# Mutations in an antibody Fv modelled against Streptomyces chorismate mutase

The starting design was an antibody Fv, with one heavy and one light variable domain, that had no reliably placed position on its target, a chorismate mutase from Streptomyces. All structures and binding effects described here were computed, and none was measured in a laboratory.

Target sequence: MSPSRQTHPAGTEPHSRIASIDSAIIDLLHQRRGAMAELADLRRAGRAPRVQLARENEVVRRYSEELGDSGTRLALLLLRDDPN

Starting design: VH: EVQLQQSGAELVRPGASVKLSCKASGYTSTEYSIHWVKQTPVHGLEWIGAILPQLGVAVYNQKFKGKATLTADISSTTAYMELRSLTSEDSAVYFCISYDLSGTIAYWGQGTTLTVSS VL: DIVMTQSPSSLAVSAGEKVTLSCKSSQSLLDPITGENKLAWYQQKPGLSPTLLIYWASNRASGVPDRFTGSGSGTDFTLTITSVQAEDLAVYYCKQSVRKHTFGGGTKLEIK

Backbone model:
């Protein structure tokens, strides 16, 4: 059984704000996965950009510089789970 | 147990470049990074940067961008640091470190002494 | 960039005494993803490479004696050594890893 959801009015209430932020993060992860799947389909059709490895390395660099070691681990997790 | 063996001491002239090596052995995980640290009496320990050997991705301290270039060769389990346009301020002991990404384990190499002298 | 400030720069104590070393950061070291304080303490004995003592502010690394205790949160951190021993002669460095990596300037501990 999923945890009970306590929804609060938006604003300064910390629990409600955290829940909203978590929902947004989850939504962005789904959107990211969808975009990566689209790129994978384009690559299979012979229309993928040639610079895939350079793009992936830039993702790791960005996350590492902005979020430190935890960002590096997050980036590696995202790249490991990307389609193809 | 991870062990890091660094290349031997270097004596070089100003303006030259040098490539230091760090050979790793004994690890079974790919979730680690190789860091490089400079040590001088004046500044103590300074972080230069880190590389993820599996991807070849490096992150640098802004102070060392343009000075240091980090690379790795997975097949030989060796990381490298090239220092360019050497000056006497580059004279130091340089350490490599195998650092797990969670930050709970760190193995240090024995250090390489670099002397830049005319 | 996050600045790490250690104090004192050096001190000398007799064996058996308690010492407290300070490390302060210019910004919070709470990891934005995990909420852990990404501060580590390293010990460097004369002529040797540094070794990890404490990770995440308060967790002792494997094999580290329990006389070493890390504490603090956010921007203020402390390494305490109870009943200092002769082999504790070293320079102690703190390091943050929240945003890239930065070492403090070190504290040299001497045993009288």
């Amino acid at each position: 059984m999923s945890p009970s959801r306590q929804t609060h009015p938006a604003g300064t209430e910390p629990h409600s704000r955290i829940a909203s932020i978590d929902s947004a993060i989850i939504d962005l992860l789904h959107q990211r996965r969808g975009a990566m799947a689209e790129l994978a389909d384009l690559r299979r059709a012979g229309r993928a950009p040639r610079v895939q490895l350079a793009r992936e390395n830039e993702v790791v660099r960005r996350y590492s510089e902005e979020l430190g070691d935890s960002g590096t681990r997050l980036a590696l997790l995202l790249l490991r789970d990307d389609p193809n | 147990e991870v062990q890091l063996q660094q290349s031997g001491a270097e004596l070089v002239r100003p303006g030259a470049s040098v490539k230091l090596s760090c050979k790793a052995s004994g690890y079974t995980s790919t979730e680690y990074s190789i860091h490089w640290v400079k040590q001088t009496p004046v500044h103590g320990l300074e972080w230069i940067g880190a590389i993820l050997p599996q991807l070849g991705v490096a992150v640098y301290n802004q102070k060392f961008k343009g000075k240091a270039t980090l690379t790795a060769d997975i097949s030989s389990t060796t990381a490298y640091m090239e220092l360019r346009s050497l000056t006497s301020e580059d004279s130091a002991v340089y350490f490599c470190i195998s650092y797990d990404l969670s930050g709970t384990i760190a193995y240090w190499g024995q250090g390489t002494t670099l002397t830049v002298s005319s | 960039d996050i600045v790490m400030t250690q104090s004192p720069s050096s001190l000398a104590v007799s064996a058996g005494e308690k010492v407290t070393l300070s490390c302060k950061s210019s910004q919070s070291l709470l990891d934005p993803i995990t909420g852990e304080n990404k501060l580590a303490w390293y010990q460097q004995k004369p002529g040797l490479s540094p070794t990890l003592l404490i990770y995440w502010a308060s967790n002792r690394a494997s094999g580290v004696p329990d006389r070493f205790t890390g504490s603090g949160s956010g921007t203020d951190f402390t390494l305490t050594i109870t009943s200092v021993q002769a082999e504790d002669l070293a320079v102690y460095y703190c390091k943050q890893s929240v945003r890239k990596h930065t070492f403090g300037g070190g504290t040299k501990l001497e045993i009288k």

Residues are numbered sequentially along each chain, not by an antibody convention. Each trial was built on and compared with the best design so far, the incumbent, and only mutations that improved on it were carried forward.

## 1. Heavy Q54->V and Y99->I

Heavy Q54 (CDR-H2) and Y99 (CDR-H3) had no assignable target contacts. The prediction for their replacement by branched hydrophobic residues was that binding stayed flat. The Fv still lacked a dependable pose, and the starting design remained the incumbent.

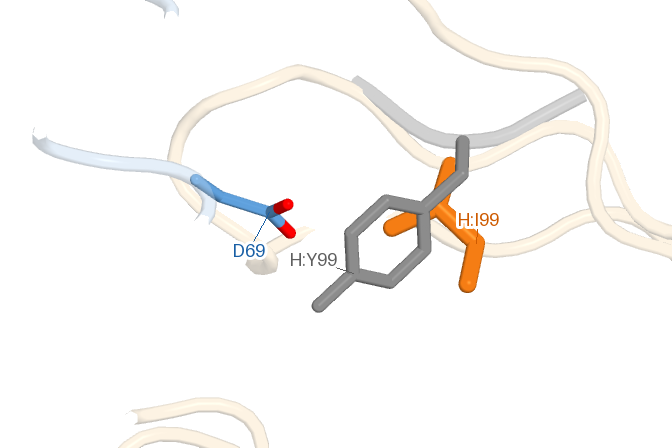
Heavy Y99->I with target D69; in the close-ups, the old side chain is gray, the new one orange and target residues blue. The close-ups each come from a single predicted structure, whose polar contacts are dashed; some don't hold up in repeat predictions, and the text doesn't count them.

## 2. Heavy L101->D

This mutation put a short acid in place of a CDR-H3 leucine with no established partner. The computed binding verdict was unfavorable. Loss of hydrophobic surface may have mattered, but the placement was too uncertain to tell.

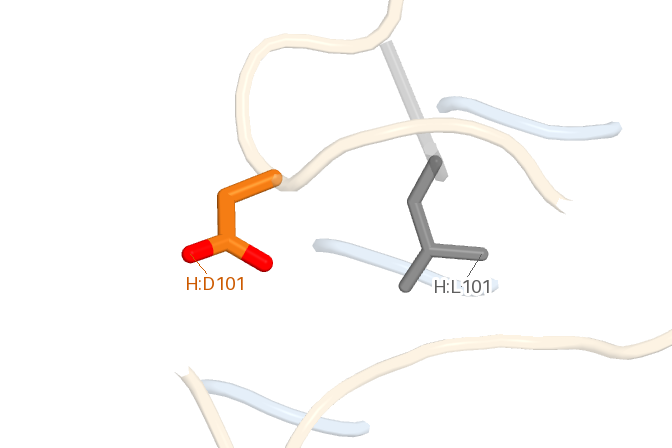
Heavy L101->D, with the old binder laid onto the new pose and no target residue near enough to draw.

## 3. Heavy S102->K

Heavy S102, also in CDR-H3, had no defined contacts. The lysine variant was expected to bind about as well as the incumbent. Heavy K102 lay against target R73, bringing two positive charges together, so repulsion may have offset any benefit of packing. It was not kept.

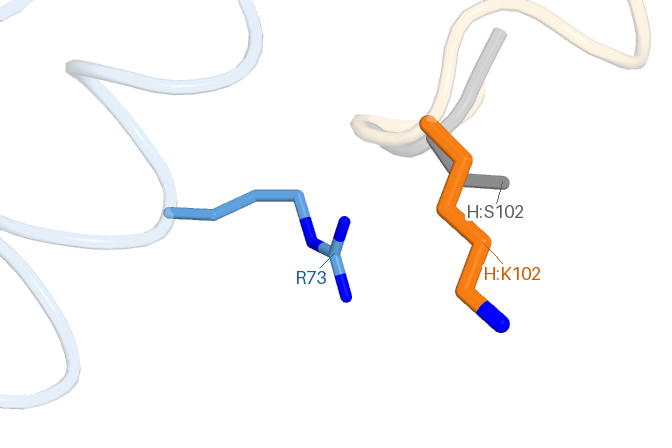
Heavy S102->K with target R73.

## 4. Heavy L52->E and light D31->Q

An acid was added to CDR-H2 and another removed from CDR-L1, at positions with no known partners. The pair was a predicted loss for binding. No reliable interface emerged to explain it.

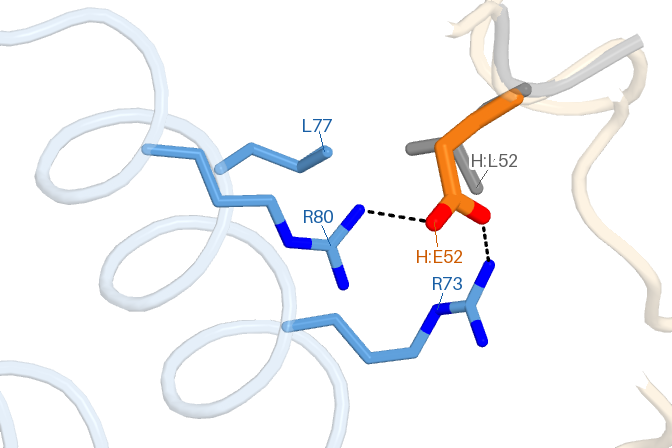
Heavy L52->E with target R73, L77 and R80, the old binder laid onto the new pose.

## 5. Heavy L52->F and A58->G

Neither CDR-H2 residue had a settled contact; one became aromatic and the other lost its methyl group. Checked in silico, the pair looked like a downgrade. The pose stayed unresolved, and extra bulk could not be separated from extra backbone flexibility as a cause.

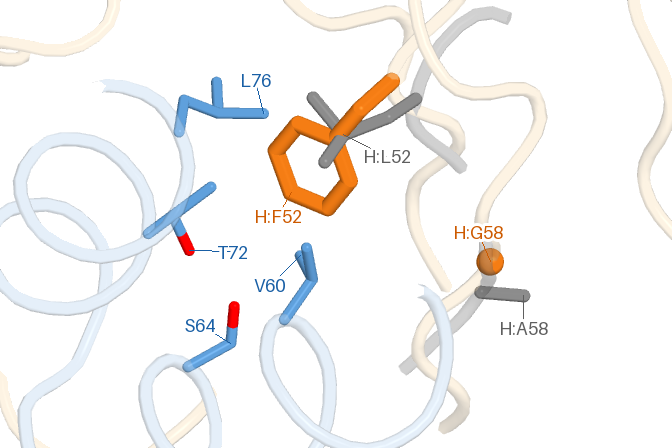
Heavy L52->F and A58->G with target V60, S64, T72 and L76.

## 6. Heavy P53->L and light K38->D

These mutations removed a CDR-H2 proline and reversed a CDR-L1 charge, neither with an identified partner. With both in place, engagement of the target was predicted to be about unchanged. The Fv remained unplaced, so this said little about what either position would tolerate in a formed interface.

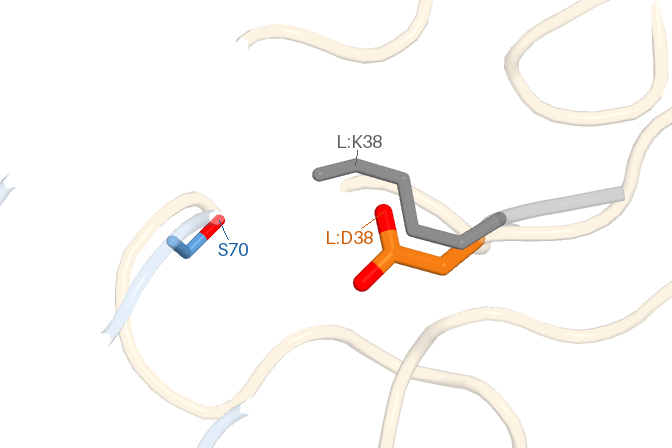
Light K38->D with target S70.

## 7. Heavy L101->R and light I33->Y

Two aliphatic residues without assigned contacts, in CDR-H3 and CDR-L1, gave way to larger, more polar ones. The computed call was that binding went down. There was no trustworthy pose from which to infer why.

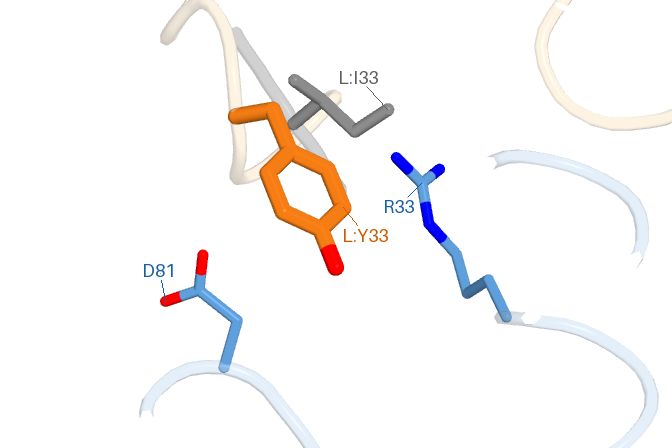
Light I33->Y with target R33 and D81, the old binder laid onto the new pose.

## 8. Heavy L101->Y and light H101->R

Position 101 changed in both CDR-H3 and CDR-L3, where contacts were still undefined. The modelled verdict on binding was unfavorable. Both new side chains were larger, but the uncertain placement gave no evidence that crowding was responsible.

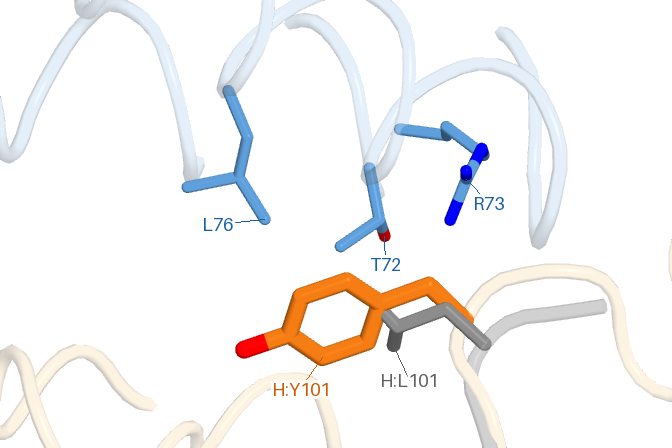
Heavy L101->Y with target T72, R73 and L76.

## 9. Light S97->D and R99->W

Neither CDR-L3 residue had a known partner, and both mutations shifted the loop toward negative charge. The variant was expected to bind less tightly than the incumbent. That shift could be unwelcome near acidic target residues, although no firm pose supported the idea. The starting design still stood.

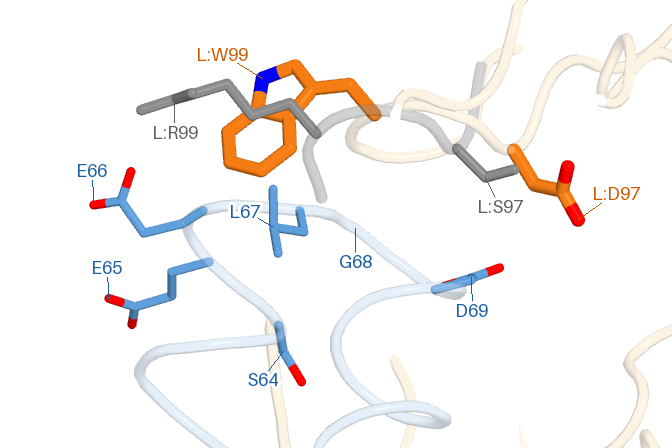
Light S97->D and R99->W with target residues S64 through D69.

## 10. Heavy S33->K and Y99->I

Heavy S33 (CDR-H1) and Y99 (CDR-H3) had no assignable contacts in the incumbent. Their joint replacement was a large predicted gain for binding, and the variant became the incumbent.

The Fv now had a defined pose. Heavy K33 formed a salt bridge with target D69, and both hydrogen-bonded to and packed against target T72. Lysine suited this helical site, with a charged tip to meet the acid and a long stem to lie against the threonine. Heavy I99 made no lasting target contact and had not helped alongside heavy V54 in trial 1. The contacts suggested that the lysine acted as an anchor, but it was never tested alone, so the gain belonged to the pair.

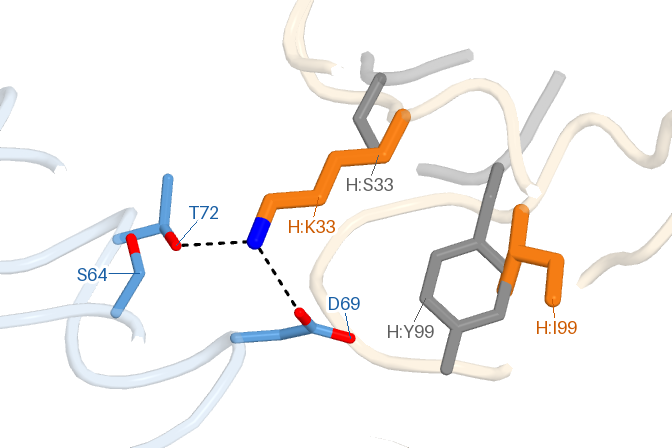
Heavy S33->K and Y99->I with target S64, D69 and T72.

## 11. Heavy L55->R

Heavy L55, in CDR-H2, rested against target V60. Checked in silico, arginine looked like an upgrade, and it was carried forward. Heavy R55 formed a salt bridge with target E56, one helical turn from V60, while neighboring heavy Q54 gained packing against target L76. The long cationic side chain probably helped by pairing with an acid that leucine could not satisfy.

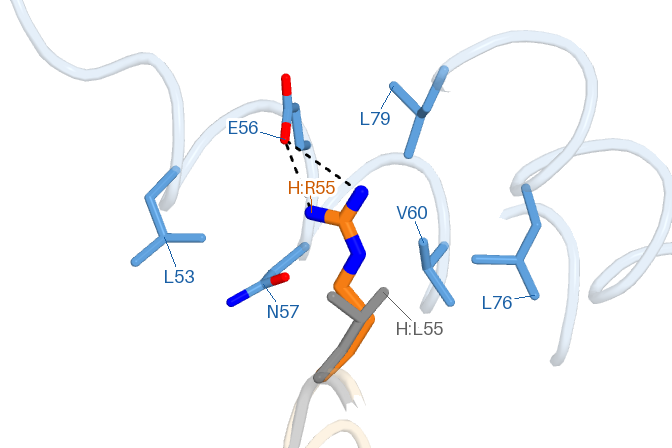
Heavy L55->R with nearby target residues, including E56, V60 and L76.

## 12. Heavy V59->G

Heavy V59, in CDR-H2, packed against target E65. With glycine there, engagement was predicted to be preserved. The contact disappeared along with the side chain, suggesting that valine had contributed little. The incumbent kept its valine.

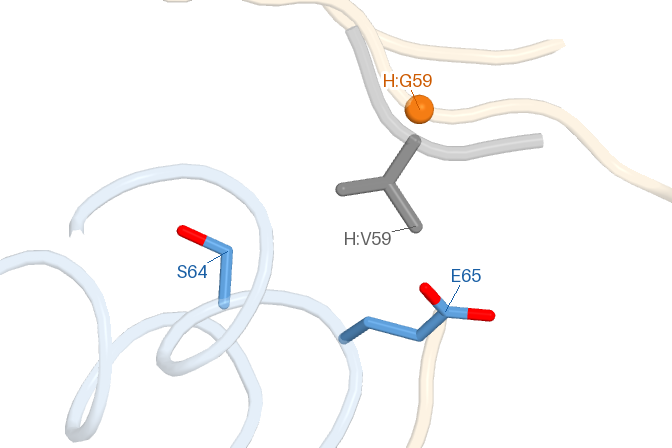
Heavy V59->G with target S64 and E65.

## 13. Heavy R55->W and V57->Y

In CDR-H2, heavy R55 paired with target E56, and heavy V57 sat against target N57, V60 and R61. The computed call for the two aromatic replacements was that binding fell sharply.

Heavy W55 packed on target V60 and L76 but gave up the salt bridge, and heavy Y57 touched target V60, R61 and S64. Elsewhere, heavy Q54 left target L76, and light K100 lost its salt bridge with target E65. The rings may have displaced the Fv, with their packing failing to repay two lost charge pairs. Neither mutation could be blamed alone.

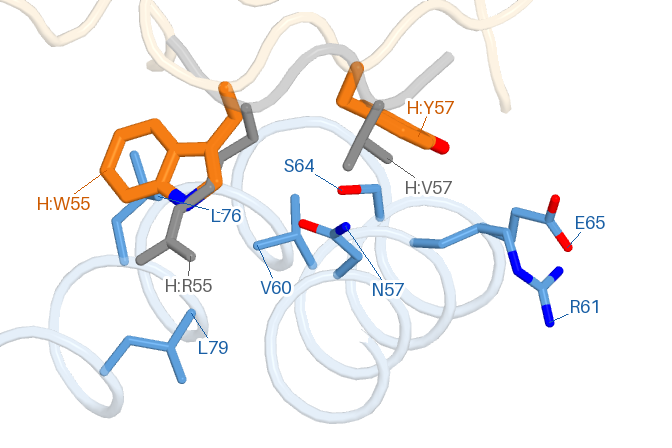
Heavy R55->W and V57->Y with nearby target residues, including V60, R61, S64 and L76.

## 14. Heavy V59->Y and light K100->Y

Both residues met target E65, heavy V59 by packing and light K100 (CDR-L3) through a salt bridge. The predicted binding verdict on the two tyrosines was unfavorable. Heavy Y59 lay against target S64 and E65, and light Y100 against E65 without a charge to offer. Heavy L52 also lost its packing on target T72, and light H101 its hydrogen bond to target D69. Two rings around one glutamate may have pushed neighboring contacts apart.

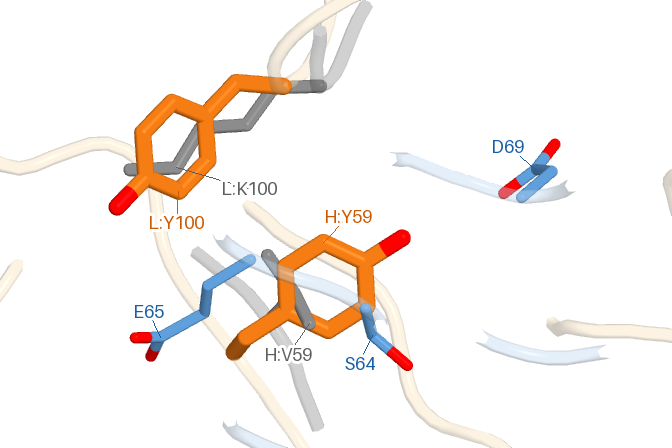
Heavy V59->Y and light K100->Y with target S64, E65 and D69.

## 15. Heavy L101->G and light H101->Q

Heavy L101 packed against target T72 and R73, while light H101 hydrogen-bonded to target D69. The double variant was expected to bind far less tightly than the incumbent.

Light Q101 kept the hydrogen bond, but heavy G101 only grazed target D69 and R73. Three other contacts vanished: heavy L52 with target T72, heavy Q54 with target L76, and heavy S102 with target R73. The leucine may have supported this whole patch, consistent with the predicted losses whenever it had been replaced earlier, though the light-chain mutation could also have contributed.

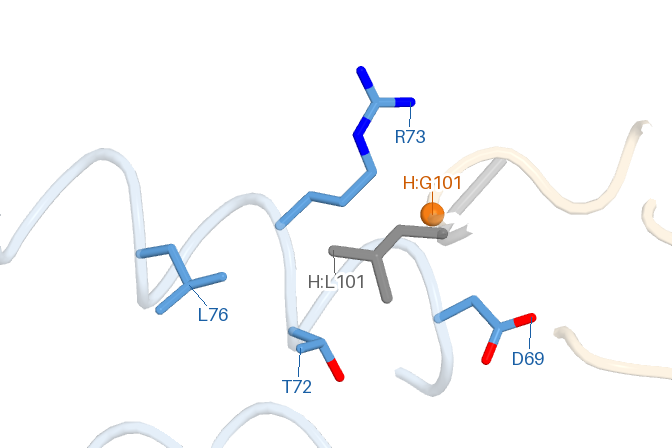
Heavy L101->G with target D69, T72, R73 and L76.

## 16. Heavy V57->R

Heavy V57 nestled against the target helix at N57, V60 and R61. Arginine there was a large predicted loss for binding. The Fv no longer held a reliable pose. The site probably required a compact side chain, as the tyrosine-containing variant in trial 13 had also suggested, and a positive charge beside target R61 could have added repulsion.

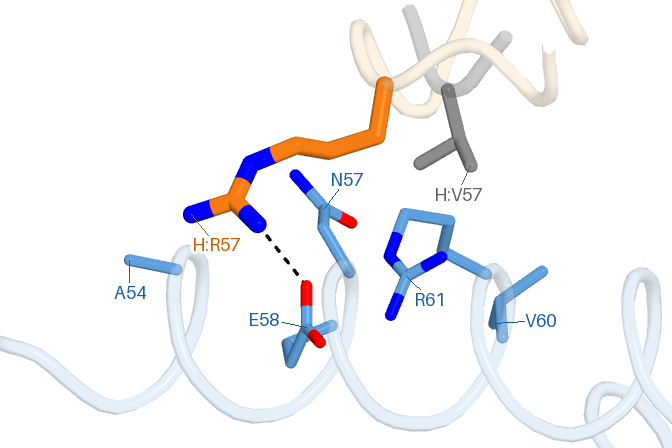
Heavy V57->R with nearby target residues, including N57, V60 and R61.

## 17. Heavy Q54->I and V59->L

In CDR-H2, heavy Q54 touched target L76 and heavy V59 touched target E65. Checked in silico, the pair looked like an upgrade, and both mutations were kept. Heavy L59 reached target S64 as well as E65, perhaps extending the packing without the bulk of tyrosine. Heavy I54 had no persistent target contact, so any contribution from it went unexplained. The two effects were not separated.

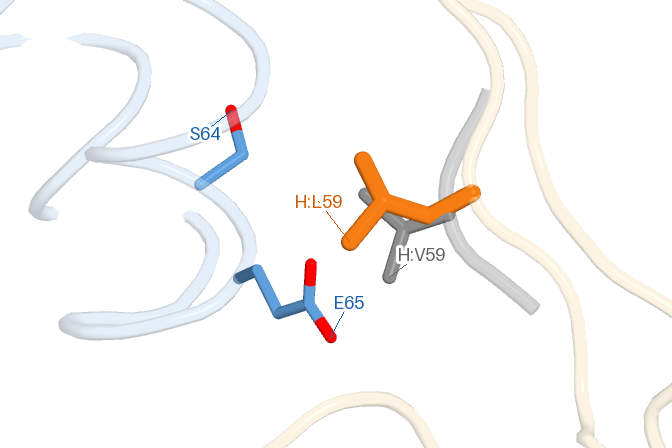
Heavy V59->L with target S64 and E65.

## The resulting design

The best design came from trial 17 and carried heavy S33->K, Q54->I, L55->R, V59->L and Y99->I, with the light chain unchanged. It was predicted to bind far better than the starting design, with moderate confidence in the modelled interface.

Final design: VH: EVQLQQSGAELVRPGASVKLSCKASGYTSTEYKIHWVKQTPVHGLEWIGAILPIRGVALYNQKFKGKATLTADISSTTAYMELRSLTSEDSAVYFCISIDLSGTIAYWGQGTTLTVSS VL: DIVMTQSPSSLAVSAGEKVTLSCKSSQSLLDPITGENKLAWYQQKPGLSPTLLIYWASNRASGVPDRFTGSGSGTDFTLTITSVQAEDLAVYYCKQSVRKHTFGGGTKLEIK

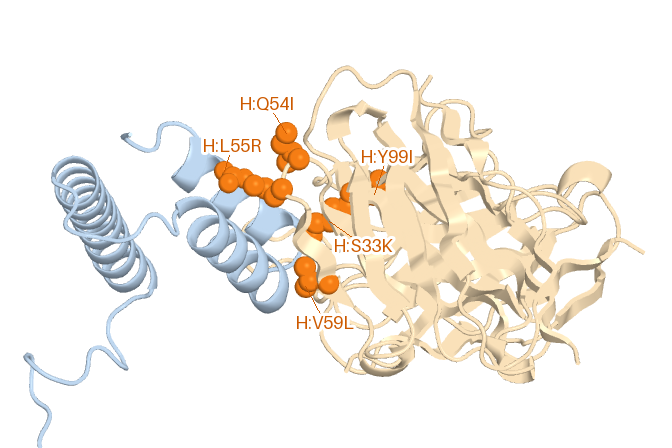
The final complex, with the target pale blue, the binder pale orange and side chains that differ from the start as orange spheres.

## What the predictions favored for this target

The modelled site was largely helical, and the predictions favored long cationic side chains opposite its acids: heavy K33 at target D69, heavy R55 at target E56 and light R99 at target E66. Light K100 lay against target E65, although without its earlier salt bridge. The basic target R73 was instead met by an acid, heavy E31, and a hydrogen bond from heavy S102.

Aliphatic residues supplied most of the packing. Heavy V57 needed to stay compact against target N57, V60 and R61. Leucine suited heavy 101 against target T72 and R73, heavy 52 against target T72 and L76, and the more tolerant heavy 59 against target S64 and E65. Light P32 and I33 covered target L67, while polar light D31 and K38 hydrogen-bonded to target S70, and light H101 to target D69.

The predictions argued against enlarging heavy V57, replacing heavy L101, and trading salt bridges for aromatic packing. Added positive charge brought no predicted benefit beside target R73 and was strongly disfavored beside target R61. Because many mutations came in pairs, these preferences were firmest for arginine over leucine at heavy 55 and valine over arginine at heavy 57.